Q: The target is a bacterial DUF503 domain-containing protein: MVVASQTWELSLHGCASLKQKRSVIRSLRDRLRSKFNVSVAETGLQDVHARALLTIAVVSSDGRLVQSVLDKADRLVEEHGVATIVRVDREVY

The starting nanobody is: QVQLQESGGGLVQAGGSLRLSCTASGRVAAIYQIGWFRQAPGKDREFVAAILWSGSYTDNAGSVKGRFTISRDNAKNTVYLQMNSLKPEDTAVYYCAAANRNSYYDPEEYKYWGQGTQVTVSS

Predicted starting complex, target first:
């Protein structure tokens, strides 16, 4: 059994308000949940319009599936276009 | 619980090429980034190149830009360093290293290290 998480610290240069930020973060969350069998949440910086912490979690008996999900999710976030990845922390439990 | 094994080092004449390999095993799901570092005798360990485990981003030190290319083979859990136009100054022990976060140029941010492979470039 493999349990893993990945947290992105995102910079949202184009967001001038919390309303705009919530729209971007909702889009990212919806895309991640649509593509992958993961749990997704904003886990910090909720009151800062130009930044966010976004976390996914995944469990599987297959470690290669976990690795693939984390890597593909990372690419999806990177390619989003509005959010810039400042920092990534990956954990396997 | 990540193990790294380098291979492909050796003796080569200046202007020649070598391809180094770094194969990862164990809990490879923990790997976010692989870097190559080198250390010549009497010198500090120096950043050479890095690649995200996903393959979506690479970066090279200025001293090797245009001569070295880092790449990955997903099927084999292996990262390669293609070294072209080798110079005697490239002589060093080459190490691969793995991090669970974006770690750019800082060897202290890399959690797992290989044993190293010797590259010797004769003039």
């Amino acid at each position: 059994m493999v349990v893993a998480s990945q947290t992105w610290e995102l910079s949202l240069h184009g967001c001038a308000s919390l309303k705009q930020k919530r729209s971007v973060i909702r889009s990212l969350r919806d895309r991640l949940r649509s593509k992958f069998n993961v749990s997704v949440a904003e886990t910090g910086l909720q009151d800062v319009h130009a930044r966010a912490l976004l976390t996914i979690a995944v469990v599987s008996s297959d470690g290669r599936l976990v690795q693939s999900v984390l890597d593909k999710a990372d690419r999806l976030v990177e390619e989003h276009g509005v959010a810039t990845i400042v920092r990534v922390d990956r954990e396997v439990y | 619980q990540v193990q790294l094994q380098e291979s492909g080092g050796g003796l080569v004449q200046a202007g020649g090429s070598l391809r180094l390999s770094c194969t990862a095993s164990g809990r490879v799901a923990a790997i976010y980034q692989i870097g190559w570092f080198r250390q010549a005798p009497g010198k500090d360990r120096e950043f050479v190149a890095a690649i995200l485990w996903s393959g979506s981003y690479t970066d090279n030190a200025g001293s090797v830009k245009g001569r070295f290319t880092i790449s990955r083979d997903n099927a084999k859990n292996t990262v390669y360093l293609q070294m072209n136009s080798l110079k005697p100054e490239d002589t060093a022990v080459y190490y691969c290293a793995a991090a669970n976060r974006n770690s750019y140029y800082d060897p202290e941010e890399y959690k797992y290290w290989g044993q190293g492979t010797q590259v010797t470039v004769s003039s």

A: Every structure and change in binding described here is computed, not measured.

Q: The first candidate makes I31H and N102D in the binder. I31 hydrogen-bonds through its backbone to target R90, while N102 bonds to the backbone of target V86 and V88 and rests against R87. What happens?

A: Predicted binding is much weaker, with no reliable placement. Aspartate lacks asparagine's side-chain hydrogen-bond donor, which may matter beside that target strand, though either substitution could be responsible.

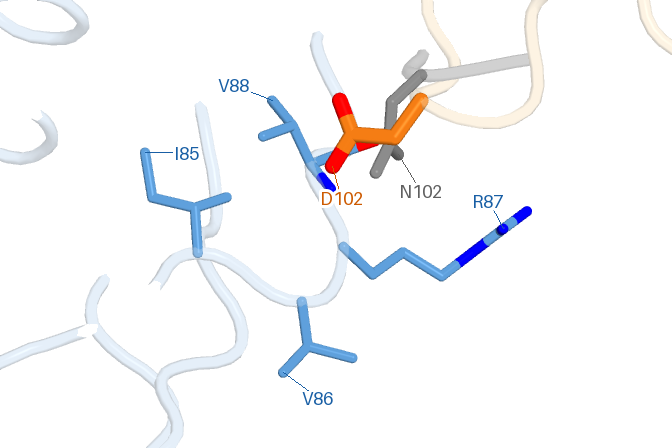
N102D is overlaid on the earlier pose, with the old side chain gray, the new one orange and target I85 to V88 blue. Only one of the repeated predictions is pictured each time, with dashes for its possible hydrogen bonds; the text follows the consensus of the predictions, so the two can differ.

Q: What about N100P with N102Q? Both asparagines, in CDR3, bond to target backbone, N100 at R90.

A: This ranks far lower, and its position is uncertain. Proline has no backbone NH and glutamine is longer than asparagine, so both could disturb that bonding.

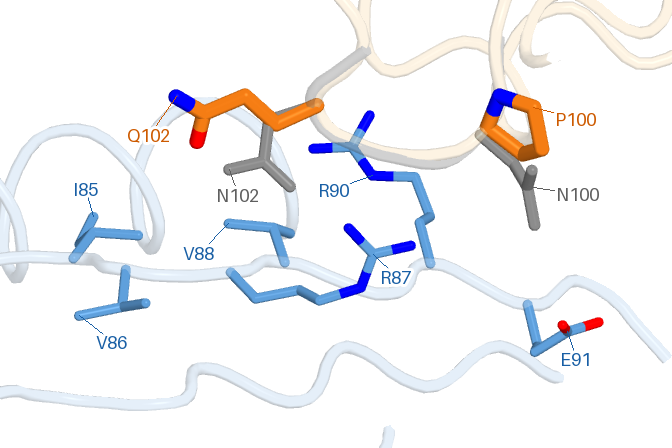
N102Q and N100P are superimposed on the earlier pose near target V86, V88 and R90.

Q: Y57L changes a CDR2 residue without lasting contact, and N100W replaces the partner of target R90. How do they fare?

A: Predicted affinity decreases sharply, and no dependable complex emerges. Tryptophan may be too bulky where the backbones meet.

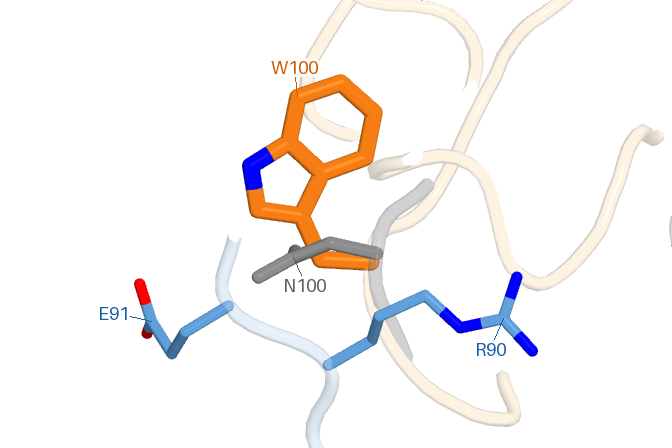
N100W appears beside target R90 and E91.

Q: Next come A30D, L52N, S56T and N102R. A30 lies against target V92, L52 grazes target D74, S56 grazes target R75 and E78, and N102 holds the strand.

A: The candidate is inferior by the score. R102 makes a salt bridge to target E78 and a backbone bond with V88, and T56 settles against target R75 and E78. However, the bond to target V86 disappears, D30 only brushes the surface, and binder W53 leaves target Q67. These losses may outweigh the gains.

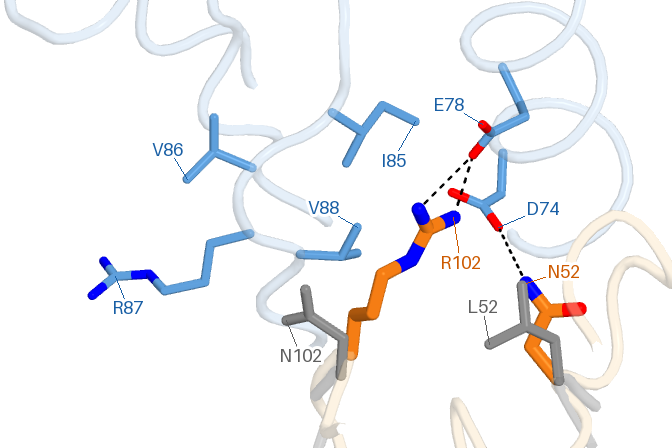
N102R and L52N are shown with target D74, E78, V86 and V88.

Q: And Y32R with N102V? Besides the strand-bonding asparagine, this replaces a CDR1 tyrosine that hydrogen-bonds to target D74 and presses against D74 and V88.

A: It underperforms heavily in silico, without a trustworthy pose. Arginine might complement aspartate, but probably cannot reproduce the ring's fit, and valine's side chain cannot hydrogen-bond.

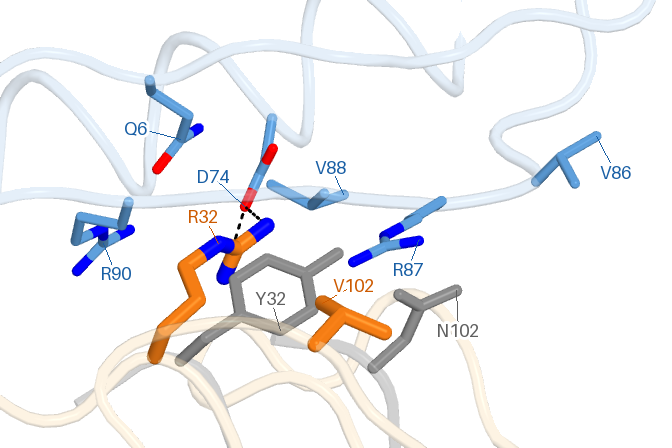
Y32R and N102V are drawn near target D74, V86 and V88.

Q: Suppose N100W, at the contact with target R90, comes with V28N, where valine skims target Q67?

A: Predicted binding is far weaker, and the placement is unresolved. Two poor results now share N100W, casting suspicion on the tryptophan without isolating it.

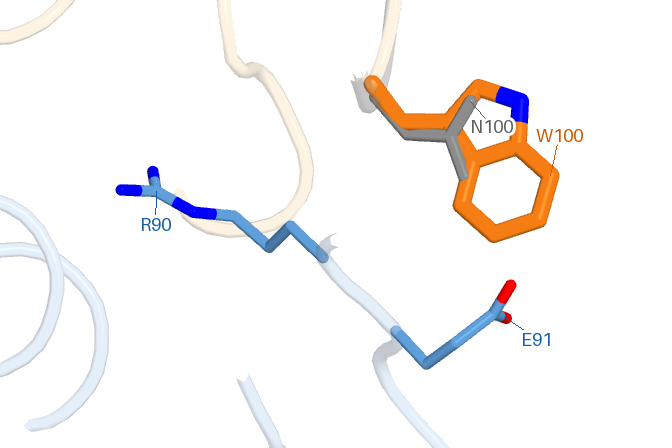
N100W is laid onto the earlier pose beside target R90 and E91.

Q: How about I31T and Y32K, at the CDR1 residues bonded to target R90 and D74?

A: They rank much lower, with no convincing pose. As with arginine, a positive charge seems a poor replacement for the tyrosine, although I31T may contribute.

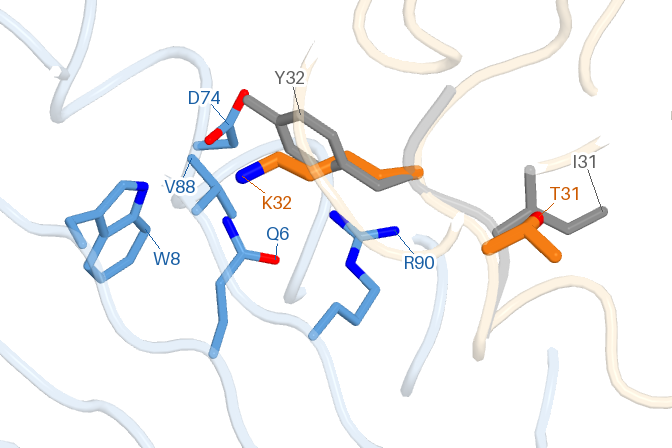
Y32K and I31T are overlaid on the earlier pose near target D74, V88 and R90.

Q: Binder A29 and W53 both lean on target Q67. What do A29S and W53S do?

A: Predicted affinity is about unchanged, so the start remains the running best. S29 hydrogen-bonds to the backbone of target G63, and S53 to target D71 and R90. New polar contacts plausibly offset the lost packing.

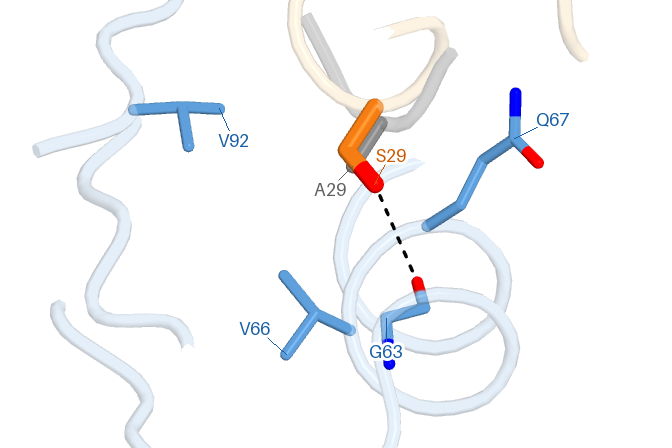
A29S is shown among target G63, V66, Q67 and V92.

Q: Then R27M and R101T? R27 rests on target V92, and R101 sits near the similarly charged target R87.

A: Predicted binding is stronger, and both substitutions enter the running best. M27 keeps the contact with target V92, while T101 touches and hydrogen-bonds to target R87 and bonds to the backbone of V88. A nonpolar partner for valine, relief of charge repulsion, or the new bonds could each help.

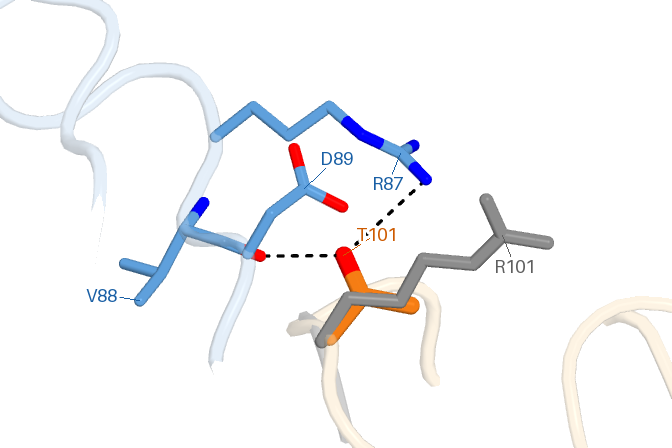
R101T appears with target R87, V88 and D89.

Q: From there, what of Y32I and T101A, replacing the partners of target D74 and R87?

A: The pair is far inferior by the score and cannot be placed reliably. Both substitutions remove a hydroxyl, probably costing hydrogen bonds in both loops.

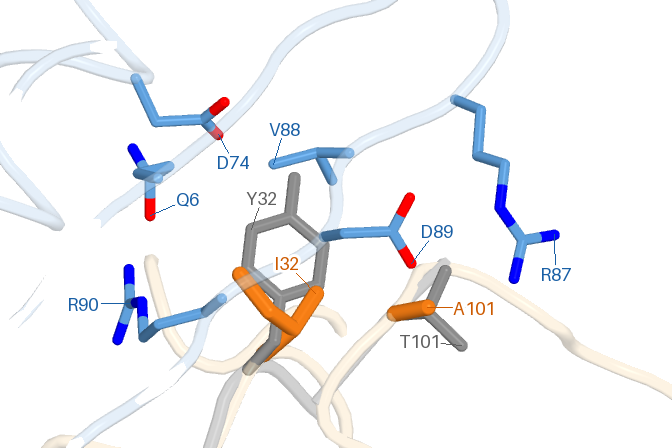
Y32I and T101A are drawn with target D74, R87 and V88.

Q: V28I alters a faint contact with target Q67, and N102G removes the side chain at target V86 and V88. What follows?

A: Predicted affinity decreases greatly, leaving no clear pose. Glycine offers no side-chain amide and may also loosen CDR3.

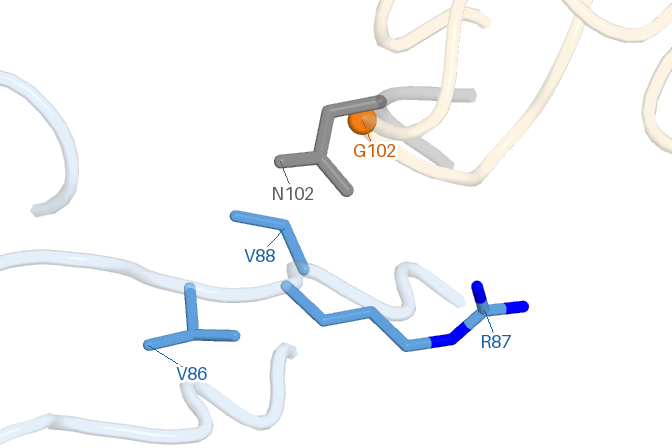
N102G is shown beside target V86, R87 and V88.

Q: What about T101P and S103F? T101 bonds to target R87 and V88, whereas S103 has no persistent contact.

A: This ranks far below the running best, with uncertain placement. Proline could distort the loop between its bonding asparagines, or phenylalanine could crowd it.

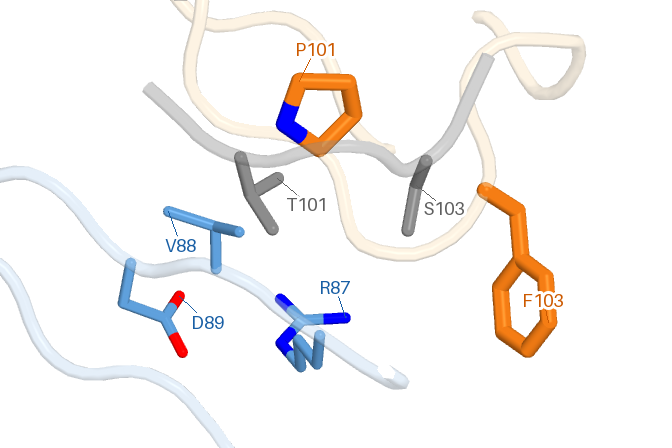
T101P and S103F are superimposed on the earlier pose by target R87, V88 and D89.

Q: Y32F keeps the ring that lies on target D74 and V88, and K111G removes a CDR3 side chain that scarcely reaches target E91. The result?

A: Predicted binding is much weaker, and no credible complex forms. Phenylalanine lacks only the hydroxyl, suggesting that the bond to target D74 matters, but glycine might also unsettle CDR3.

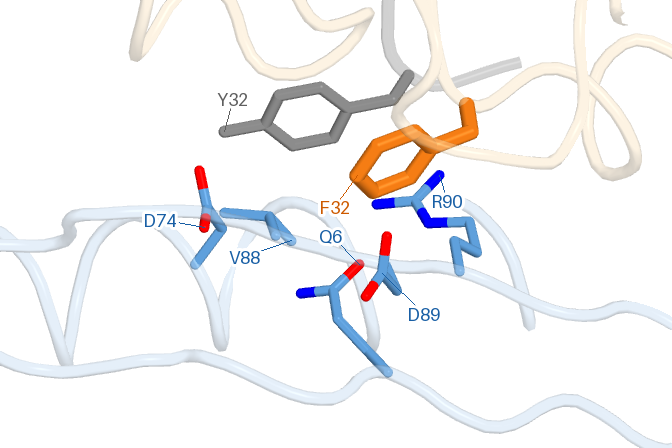
Y32F appears near target Q6, D74, V88 and R90.

Q: Consider V28T, L52R, W53L and T101R. V28 brushes target Q67 and W53 lies against it, L52 now lacks steady contact, and T101 bonds to target R87 and V88.

A: This outperforms the running best in silico, and all four carry forward. T28 hydrogen-bonds to target Q67, R52 forms a salt bridge with target E78, and L53 makes only light contact. R101 is again near target R87 but now pairs with D89. Binder S54 gains a bond to target D74, while binder N100 loses one to target E91.

Pairing with acidic residues may explain the gain. Since position 101 changes in opposite directions in two improved candidates, neither threonine nor arginine is clearly preferable.

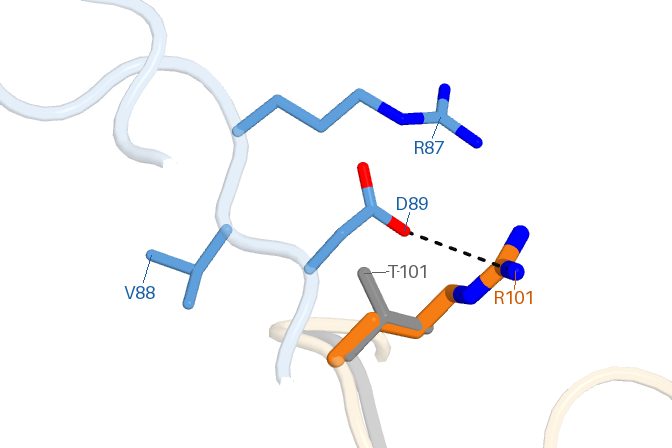
T101R is shown with target R87, V88 and D89.

Q: And I34M with S56G? I34 has no stable target contact, and S56 only skims target D74, R75 and E78.

A: Predicted affinity increases, making this the running best. Neither new residue holds the target, so their contacts do not explain it. Binder A29 gains a backbone bond to target R90, and binder Y32 trades packing against target Q6 for R90, perhaps because the loops settle differently.

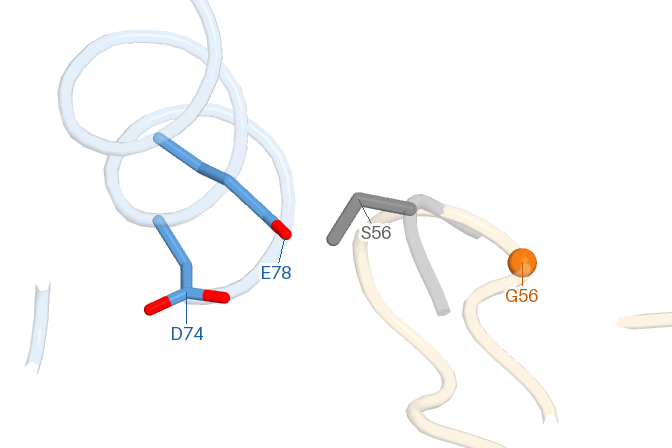
S56G is drawn near target D74 and E78.

Q: What about T28S, A29Q, S54A and R101N? On the target, T28 bonds to Q67, A29 contacts Q67 and R90, S54 touches D71 and bonds to D74 and R75, and R101 pairs with D89.

A: The candidate ranks far lower. Q29 adds contact with target V2, and binder R52 gains a salt bridge to target D74. But S28 and A54 lose their predecessors' hydrogen bonds, and N101 loses the salt bridge. Together those losses probably dominate.

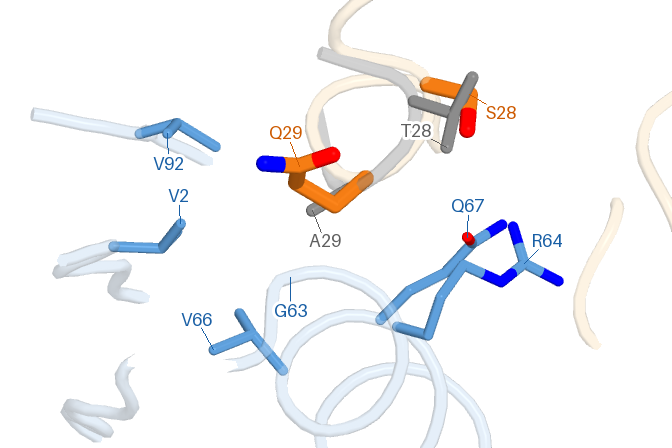
A29Q and T28S appear among target V2, V66, Q67 and V92.

Q: How do A29H and N100D fare? Both original residues bond to target R90, and A29 also meets target Q67.

A: Predicted binding is weaker. H29 reaches more widely, onto target V2, V66 and V92. D100 keeps the backbone pairing with target R90 but loses the side-chain bond, and binder Y32 loses its packing there. Extra surface apparently cannot compensate.

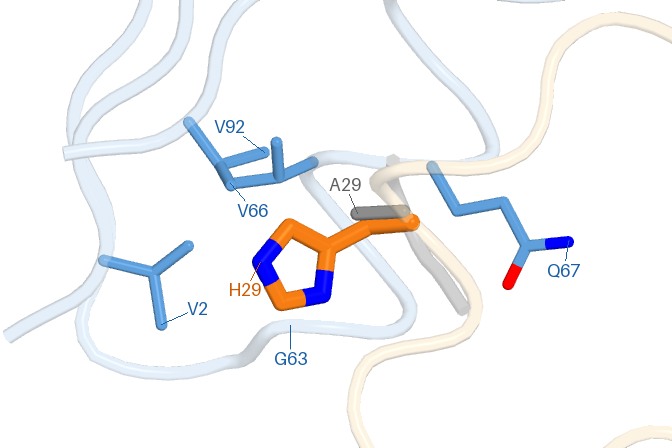
A29H is shown with target V2, G63, V66, Q67 and V92.

Q: And N100T with N102F, replacing the asparagines bonded to target R90, V86 and V88?

A: They underperform by a wide margin in silico. Backbone pairing with target R90 and V88 is present, and F102 lies along target V86 to V88, but the side-chain hydrogen bonds vanish. Packing seems unable to replace them.

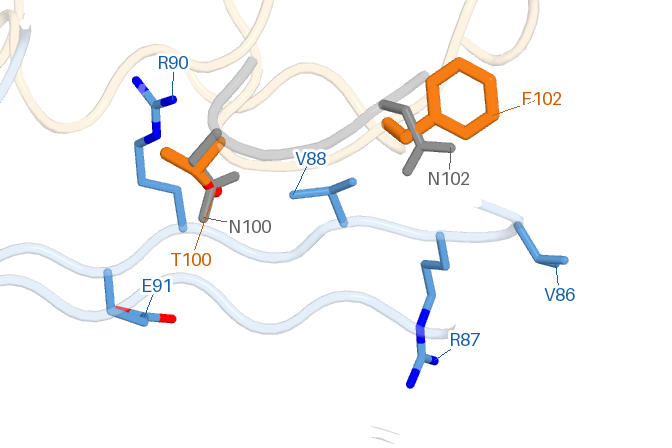
N102F and N100T are drawn beside target V86, R87, V88 and R90.

Q: Which design is best overall?

A: The one carrying R27M, V28T, I34M, L52R, W53L and S56G, with R101 restored, ranks far above the start and has a confidently predicted interface: QVQLQESGGGLVQAGGSLRLSCTASGMTAAIYQMGWFRQAPGKDREFVAAIRLSGGYTDNAGSVKGRFTISRDNAKNTVYLQMNSLKPEDTAVYYCAAANRNSYYDPEEYKYWGQGTQVTVSS

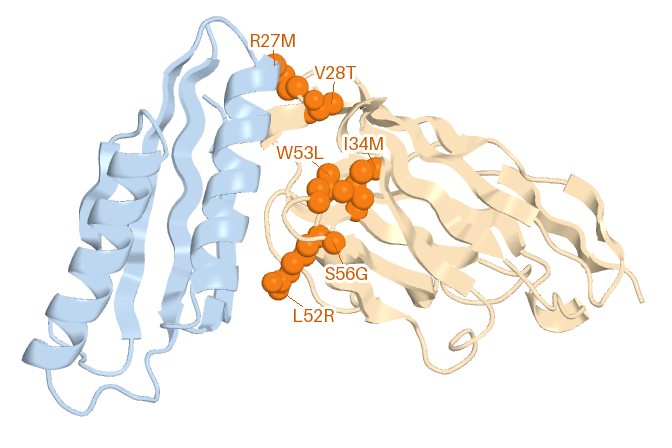
The whole complex shows the target in pale blue and the binder in pale orange, with side chains that differ from the start as orange spheres.

Q: What does this target want from a binder?

A: The predictions favor asparagines at binder positions 100 and 102, bonding to the target's strand backbone at V86, V88 and R90. They also favor tyrosine at 32, offering a ring for packing and a hydroxyl for target D74.

Around these, small hydroxyl residues suit binder positions 28 and 54, facing target Q67 and D74. Binder M27 covers target V92, the backbones of binder A29 and I31 engage target R90, and position 101 accommodates threonine or an arginine paired with target D89.

The predictions disfavor replacing either asparagine or the tyrosine, putting proline in this stretch of CDR3, and trading hydrogen bonds for bulk. Because substitutions always come in groups, each individual preference remains an inference.